# Minibinder edits against 5-formyltetrahydrofolate cyclo-ligase

The target was 5-formyltetrahydrofolate cyclo-ligase from Acaricomes phytoseiuli.

Target sequence: MAGTAEIAAAKSSLRQTIRKRRAGLSTEALRQSAADLRSTGAPVHEQLSPGSIIAAYLPFGSEPPVLPLLSELASDHSVFVPVCLPGRVMNWVLWEPGAELLPGPLPGLMEPSGERHSSRMMADAAVIFIPALAVSRDGSRLGQGGGYYDRFLAELSRGPLRCAVVFDEEVLPAGAIPTDSRDQAVEHVLCPGFTASLGSAGTPGDID

Starting binder: MEENMEKLFDLESELAKKGAEDLFWDILFEFMGGEYYDPNILDYMIRNASSSEVDEFIRIVLEKL

Structure prediction before any mutation:
Amino acid sequence: MAGTAEIAAAKSSLRQTIRKRRAGLSTEALRQSAADLRSTGAPVHEQLSPGSIIAAYLPFGSEPPVLPLLSELASDHSVFVPVCLPGRVMNWVLWEPGAELLPGPLPGLMEPSGERHSSRMMADAAVIFIPALAVSRDGSRLGQGGGYYDRFLAELSRGPLRCAVVFDEEVLPAGAIPTDSRDQAVEHVLCPGFTASLGSAGTPGDID
Amino acid sequence: MEENMEKLFDLESELAKKGAEDLFWDILFEFMGGEYYDPNILDYMIRNASSSEVDEFIRIVLEKL
Repeated sequence: MAGTAEIAAAKSSLRQTIRKRRAGLSTEALRQSAADLRSTGAPVHEQLSPGSIIAAYLPFGSEPPVLPLLSELASDHSVFVPVCLPGRVMNWVLWEPGAELLPGPLPGLMEPSGERHSSRMMADAAVIFIPALAVSRDGSRLGQGGGYYDRFLAELSRGPLRCAVVFDEEVLPAGAIPTDSRDQAVEHVLCPGFTASLGSAGTPGDID
Repeated sequence: MEENMEKLFDLESELAKKGAEDLFWDILFEFMGGEYYDPNILDYMIRNASSSEVDEFIRIVLEKL
């Protein structure tokens, strides 16, 4: 139906709307969301075998603030966070609560330190917590537009649970996110207010 | 910050419409020093750059378009 340029324009318009809303979030709202994400993340945590590998992210700015959840997960699992490299390549670094972050090349920006592992290691993850601007009930995900997570996910086998992390109002009805063949779907959503499985209705493949 | 945010979003949208979204990101990474490649760099620029820095970035992108 829509061509590639129309899909890209629709995605860009939706990203703009969401980024503007996030820019209005107060520090207090983000702190509350962090506590809430720890609570709604507990069902995902409870399902993991001890010593699981978890791929996550370090939140920046108004991204969903997962650090309290990650600290809890790190008590009995190995949590890895990404470092982005040229060419839309991601490496992964073991993260521990209180671990020293190094000053990055930009003032005030911190980066994880430690041994860098290739993205292939994340094929062994039990869950990938994926930052997104939005997700739809059909499992479509809207990222920031840089293409890093779509390339990362396209290269992984389908073992890890793909869990998008967004704010409650960024979970959209099925069909609300325009997609093309390069876009990678997710199976689960984590929000401050709830967590849920996604997809199945109209998703390629069988029911459940 | 809001005016700069809208300028940057409009620019990204225009490049996306032309199939040039990679050009937007590649120039942004280089404009910000060429040593940080996380897409959060857009939010960093919105939060930290002056109006003149944003205008210069826009000028550079349009020149290469």

All structures and effects on binding were computed, and none was tested experimentally.

## Trial 1: A16→G, Y36→F, D43→F

In the starting binder, A16 in helix 1 rested on target A8, loop residue Y36 on target P105, L106 and L109, and D43 in helix 3 on target F60. The modelled interaction became much weaker, so the starting design was retained.

The binder shifted: G16 made little contact, F36 formed a backbone hydrogen bond with target C84, and F43 lay against target R19. Lost hydrophobic packing and a helix-loosening glycine may both have contributed.

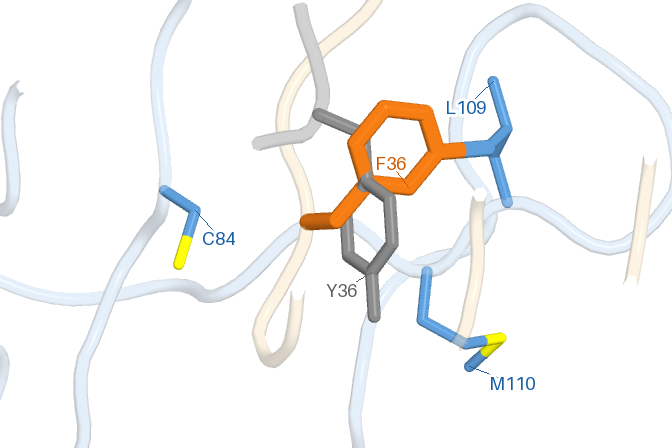
Y36→F near target C84, L109 and M110, with the old side chain gray, the new one orange and target residues blue. The close-ups each come from a single predicted structure, whose polar contacts are dashed; the discussion ignores those that don't recur across predictions.

## Trial 2: F9→L, D22→S, Y44→R

Binder F9 in helix 1 touched target Q16, R19 and K20, and D22 in helix 2 paired with target R88. Y44 in helix 3 contacted target F60, L106, P107 and L109. The edits were predicted to improve binding and were carried forward.

L9 still touched target Q16 and K20, S22 had no stable partner, and R44 lay against target F60 and L109. Binder D43 gained a salt bridge to target R19, perhaps because the smaller leucine left that arginine free.

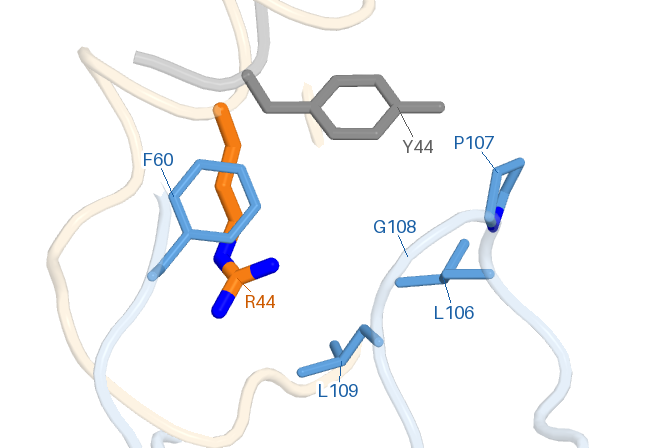
Y44→R beside target F60 and L106 through L109.

## Trial 3: F29→V, Y37→W, R44→Y

Binder F29 in helix 2 covered target G146 and Y148, loop residue Y37 grazed target V83 and C84, and R44 met target F60 and L109. Compared with the best design so far, this variant was predicted to bind much more weakly.

V29 scarcely reached target Y148, W37 settled on target R88 and Y148, and Y44 recovered its original contacts. Losing the F29 packing and binder N40's hydrogen bond to target E63 may have outweighed these gains.

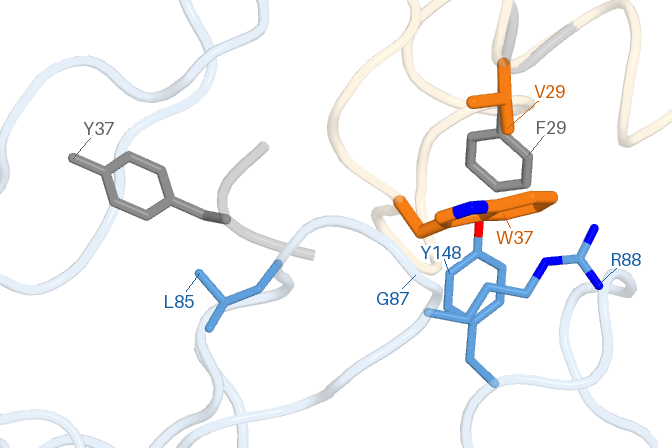
Y37→W and F29→V near target L85, G87, R88 and Y148.

## Trial 4: L9→R, E12→N, D26→S

In binder helix 1, L9 touched target Q16 and K20, and E12 hydrogen-bonded to target S12. D26 in helix 2 formed a salt bridge with target R88. The combination was predicted to be very harmful.

The binder could not be placed reliably. Removing two acids and adding an arginine probably suited this positively charged target surface poorly.

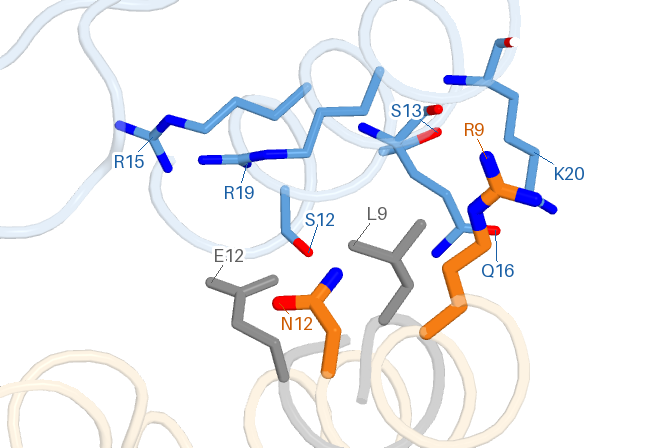
L9→R and E12→N, overlaid on the earlier pose near target S12, R15, Q16, R19 and K20.

## Trial 5: E35→Y, Y37→I, N40→Q

Within the binder loop, E35 brushed target L85, Y37 brushed target V83 and C84, and N40 touched target F60 while hydrogen-bonding to target E63. The modelled interaction weakened sharply.

Y35 made only glancing contacts, and I37 met target Y148. Q40 kept its partners and added a bond to the target L58 backbone, while binder E21 lost its salt bridge to target R15. These changes did not clearly explain so large a decline.

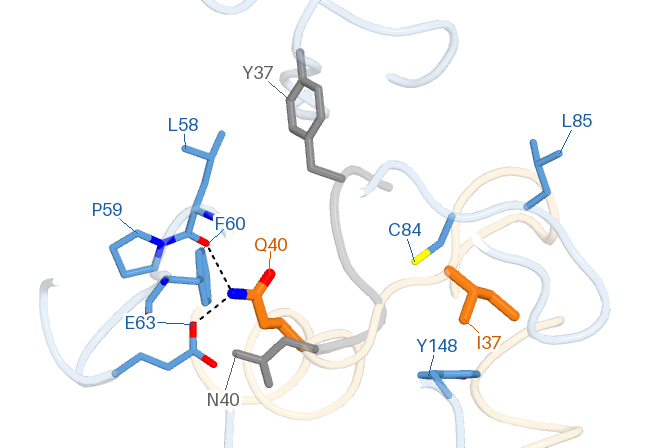
Y37→I and N40→Q with target L58, F60, E63 and Y148.

## Trial 6: F29→N, D38→P, P39→E

Binder F29 lay on target G146 and Y148. In the binder loop, D38 skimmed target C84, and P39 sat against target C84, Y148 and Y149. These edits were predicted to impair binding.

N29 hydrogen-bonded to target Y148, P38 made little contact, and E39 touched target Q144, Y148 and Y149. Polar groups may have been poor replacements beside the tyrosine rings, and binder D43 now lay near the like-charged target E63.

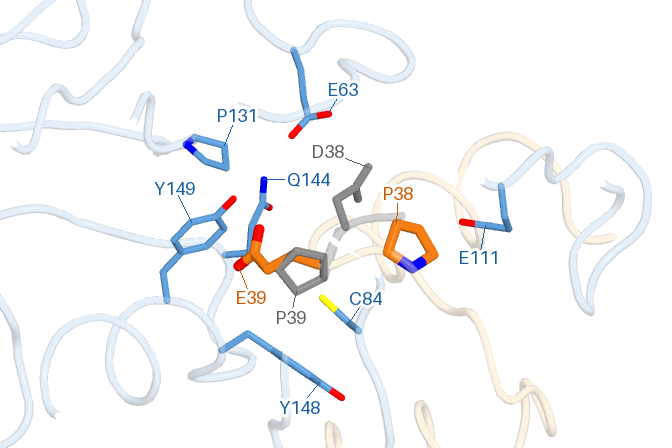
P39→E and D38→P among target C84, E111, Q144, Y148 and Y149.

## Trial 7: K17→F, P39→L, N40→G

Binder K17 in helix 1 grazed target A5 and A9, P39 touched target C84, Y148 and Y149, and N40 engaged target F60 and E63. A weaker modelled interaction followed.

F17 and L39 had the same neighbors as their predecessors, but G40 lost both its packing and its hydrogen bond. That loss, or greater loop flexibility with glycine added and proline removed, was a plausible cause.

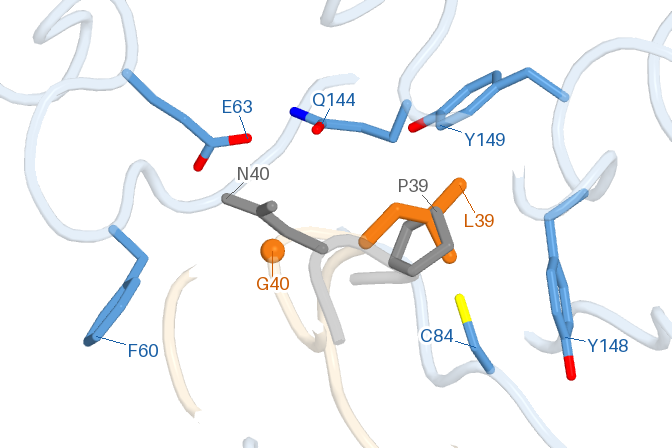
P39→L and N40→G beside target F60, E63, C84, Y148 and Y149.

## Trial 8: Y37→H, D43→N, R44→N

Binder Y37 lightly touched target V83 and C84, D43 paired with target R19, and R44 rested on target F60 and L109. The edits were predicted to impair binding severely.

H37 gained hydrogen bonds to target C84 and Y148, and N44 gained one to the target P107 backbone. N43, however, offered target R19 only a neutral hydrogen bond, suggesting that the added contacts could not replace the charge pair.

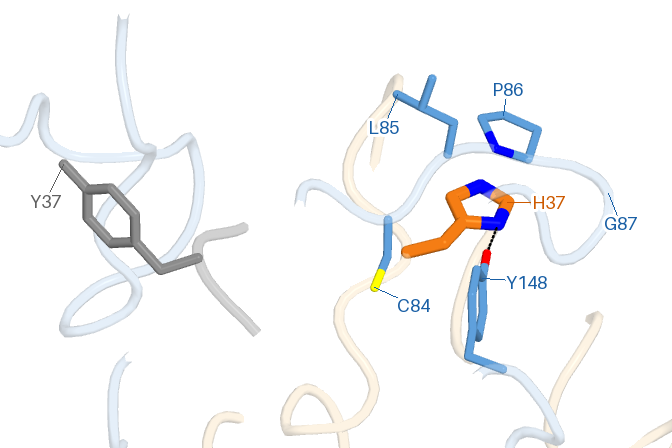
Y37→H with target C84, L85, P86 and Y148.

## Trial 9: L9→N, K17→E, D38→F

Binder L9 lay along target Q16 and K20. K17 barely reached target A5 and A9, and D38 skimmed target C84. Together, the edits made the modelled interaction much weaker.

N9 hydrogen-bonded to target R19, E17 stayed peripheral, and F38 met target P82. Target R19 now paired with binder E12 instead of D43, which may have loosened helix 3's hold.

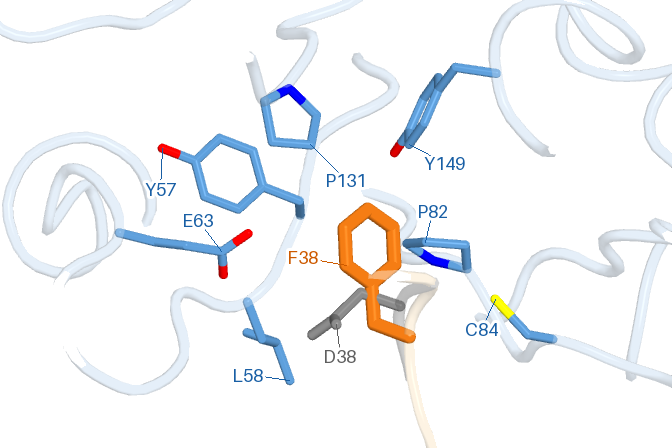
D38→F near target L58, P82, C84 and Y149.

## Trial 10: L9→M, Y36→F, L42→V

Binder L9 contacted target Q16 and K20, Y36 touched target L106, and L42 in helix 3 leaned on target R19. This set was predicted to be very harmful.

M9 and V42 kept their partners, but F36 exchanged its packing for a backbone bond to target C84, as in trial 1. Binder D43 also lost its salt bridge. Either change could have mattered, although neither was isolated.

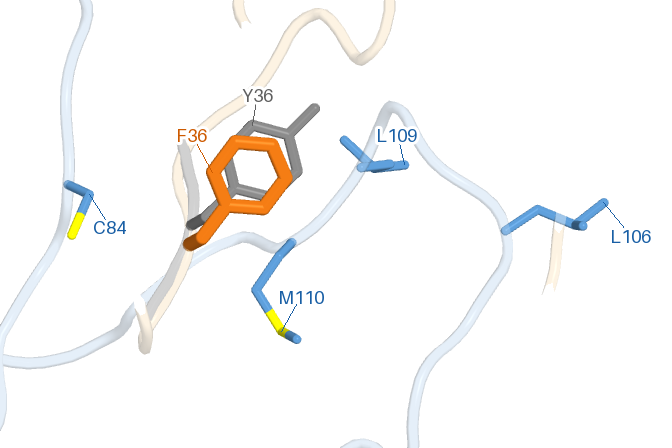
Y36→F beside target C84, L106, L109 and M110.

## Trial 11: F29→M, D38→E, R44→I

Binder F29 covered target G146 and Y148, D38 grazed target C84, and R44 touched target F60 and L109. The edits were predicted to be essentially harmless, but brought no clear gain and were not kept.

M29 made little contact. E38 reached target C84, L106 and L109, while I44 lay on target F60, L106 and P107. This added packing may have offset the loss of the F29 ring and of binder E21's salt bridge to target R15.

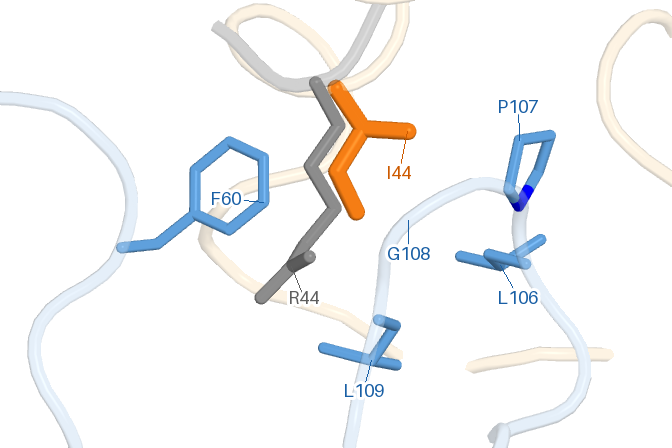
R44→I against target F60, L106, P107 and L109.

## Trial 12: L9→N, N40→S, D43→E

Binder L9 touched target Q16 and K20. N40 and D43 both rested on target F60, bonding to target E63 and R19, respectively. The modelled interaction was far weaker after these edits.

S40 preserved its contacts, but the longer E43 bonded to target S62 and lost the salt bridge. As in trial 9, target R19 engaged binder N9 and E12, apparently a poor exchange. Binder P39 also left target Y148.

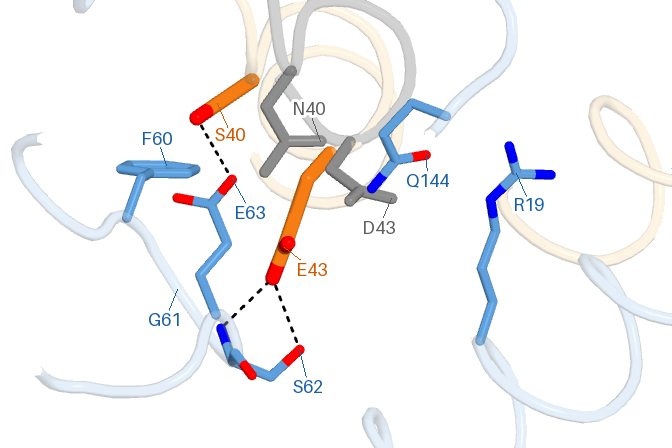
D43→E and N40→S with target R19, F60, S62 and E63.

## Trial 13: K17→Q, E21→R, E35→D

Binder E21 in helix 2 touched target A8 and paired with target R15, whereas K17 and E35 made only faint contacts. Binding was predicted to be severely impaired.

No dependable bound arrangement emerged. Repulsion between binder R21 and target R15 seemed a likelier cause than the missing salt bridge alone, whose loss had been tolerated in trial 11.

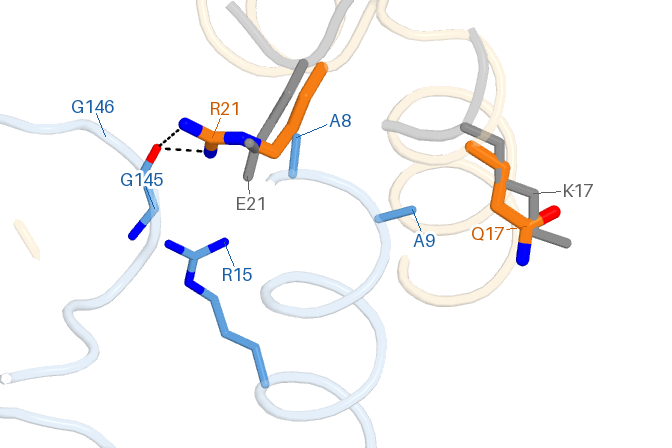
E21→R and K17→Q near target A8, A9 and R15.

## Trial 14: G19→N, W25→Y, R47→K

Binder loop residue G19 grazed target A5. W25 in helix 2 covered target Q144 through G146, hydrogen-bonding to the G145 backbone, and R47 in helix 3 touched target F60 and G61. The edits weakened the modelled interaction.

N19 remained marginal, K47 touched only target F60, and Y25 bonded to the target Q144 backbone instead. The smaller ring may have covered the glycines less well. Binder N40 also lost its bond to target E63.

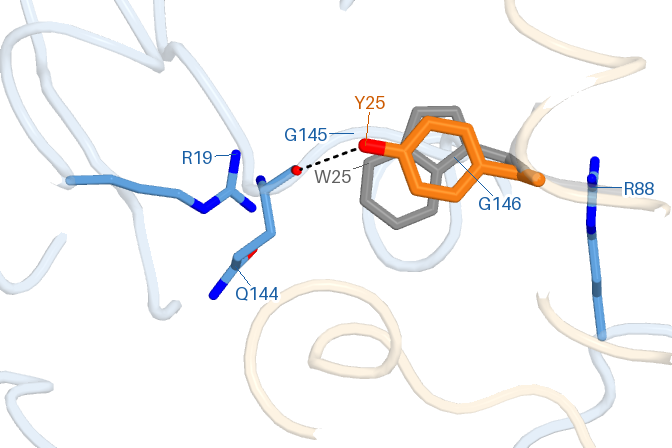
W25→Y beside target Q144, G145 and G146.

## Trial 15: S13→T, A16→Q, N40→V

In binder helix 1, S13 brushed target S12 and Q16, and A16 sat on target A8. Binder N40 engaged target F60 and E63. The combination was predicted to be highly harmful.

The binder's position became uncertain, leaving the cause unclear. Valine's side chain could not hydrogen-bond to target E63, and glutamine may have crowded the close alanine contact.

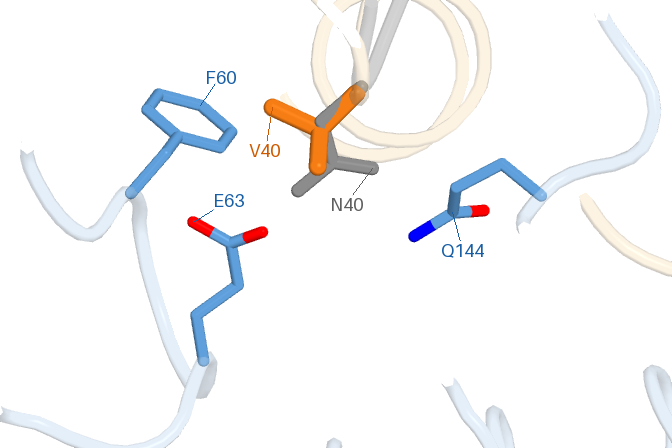
N40→V near target F60, E63 and Q144.

## Trial 16: D10→E, Y37→L, R44→E

Binder D10 in helix 1 skimmed target Q16, Y37 grazed target V83 and C84, and R44 met target F60 and L109. The modelled interaction became much weaker.

E10 had no lasting contact, L37 touched target M110, and E44 lay on target F60 and L106. Binder D43 lost its packing against target F60, so a second adjacent acid may have disturbed helix 3's fit.

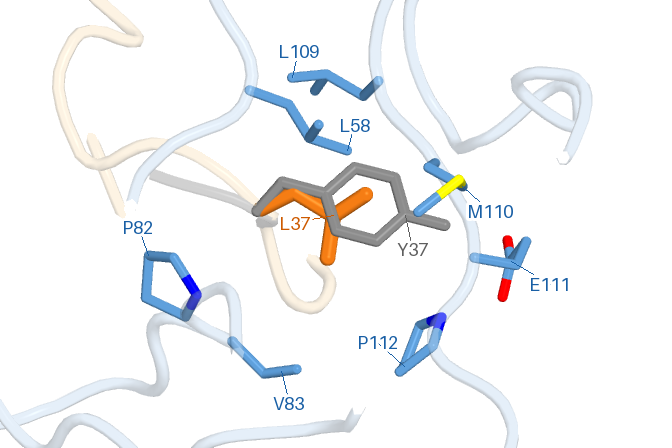
Y37→L among target P82, V83, L109 and M110.

## Trial 17: Y37→E, R47→K, N48→F

Binder Y37 only brushed target V83 and C84. In helix 3, R47 touched target F60 and G61, and N48 barely reached target F60 and P107. The modelled interaction got stronger, and this variant replaced that of trial 2 as the best design so far.

E37 lay against target R88 and Y148 and formed a salt bridge with target R151. F48 covered target F60, P107 and G108, while K47 made little contact. The new charge pair and aromatic packing were both plausible contributors.

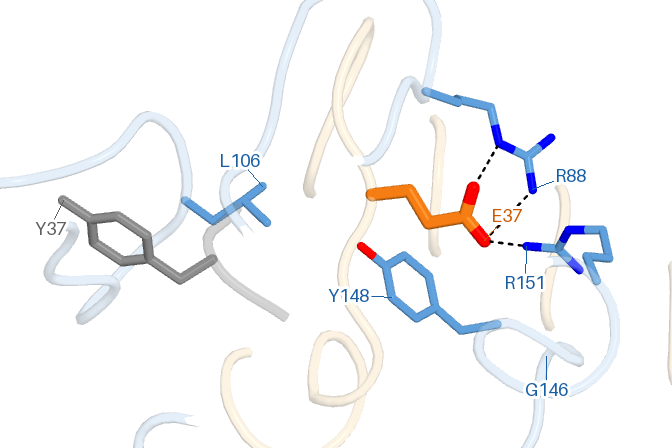
Y37→E with target R88, Y148 and R151.

## Trial 18: F29→Y, M32→E, E35→D

In the updated binder, F29 grazed target R88, and M32 in helix 2 rested on target P107. E35 touched target P86 and made backbone hydrogen bonds with target G87 and R88. The edits were predicted to impair binding and were dropped.

Y29 lay against target R88, and D35 retained the backbone bonds, but E32 scarcely reached target L106 and P107. Losing methionine's nonpolar contact may have been costly, as may the loss of binder N40's bond to target E63.

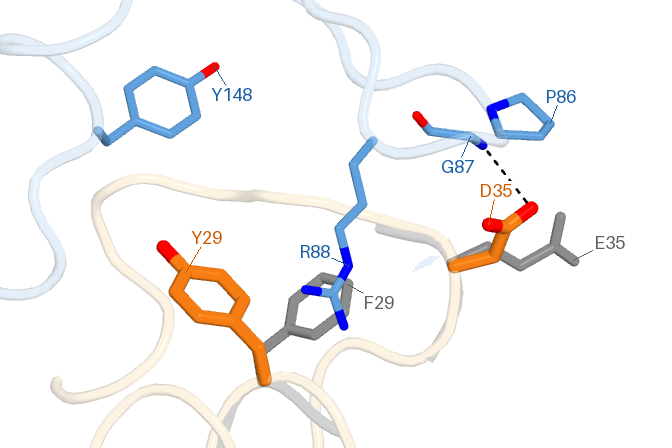
E35→D and F29→Y near target P86, G87, R88 and Y148.

## Final design: F9→L, D22→S, Y37→E, Y44→R, R47→K, N48→F

The best design overall combined the edits of trials 2 and 17. Its interface was modelled with confidence, and its predicted binding was far stronger than that of the starting design.

Final binder: MEENMEKLLDLESELAKKGAESLFWDILFEFMGGEYEDPNILDRMIKFASSSEVDEFIRIVLEKL

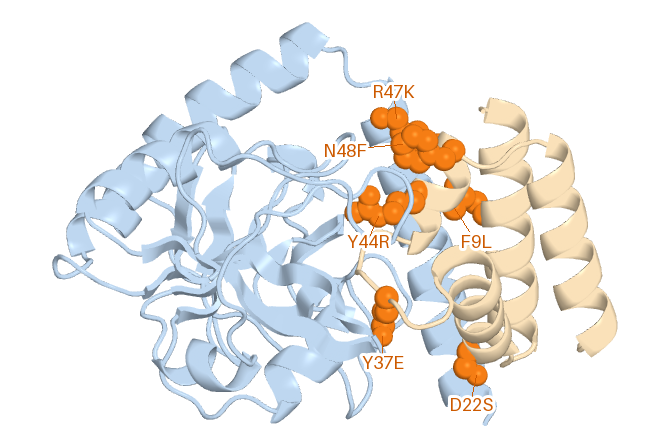
The final complex, with the target pale blue, the binder pale orange and side chains that differ from the start as orange spheres.

## What the predictions favored

Because edits came in groups, preferences at single positions remained inferences. The predictions favored acids facing the target's arginines, notably binder D43 at target R19 and binder E37 at target R151. Every variant that lost the D43 salt bridge fared much worse. Asparagine suited binder position 40, where it touched target F60 and bonded to target E63.

Packing carried much of the remaining interface. In helix 1, the predictions favored nonpolar M5 and L9 along target R19 and K20, and a small A16 opposite target A8. Binder W25 covered target G145 and G146, and P39 fitted against target Y148 and Y149. Binder M32, Y36, I41 and F48 supplied hydrophobic surface for the target loop around L106 and P107. Arginine suited binder position 44 beside target F60, with isoleucine tolerated in one combination.

The predictions argued against adding positive charge opposite the target's R15 to K20 stretch, replacing binder L9, M32 or P39 with polar residues, removing the Y36 hydroxyl, or changing the length or chemistry of N40 and D43.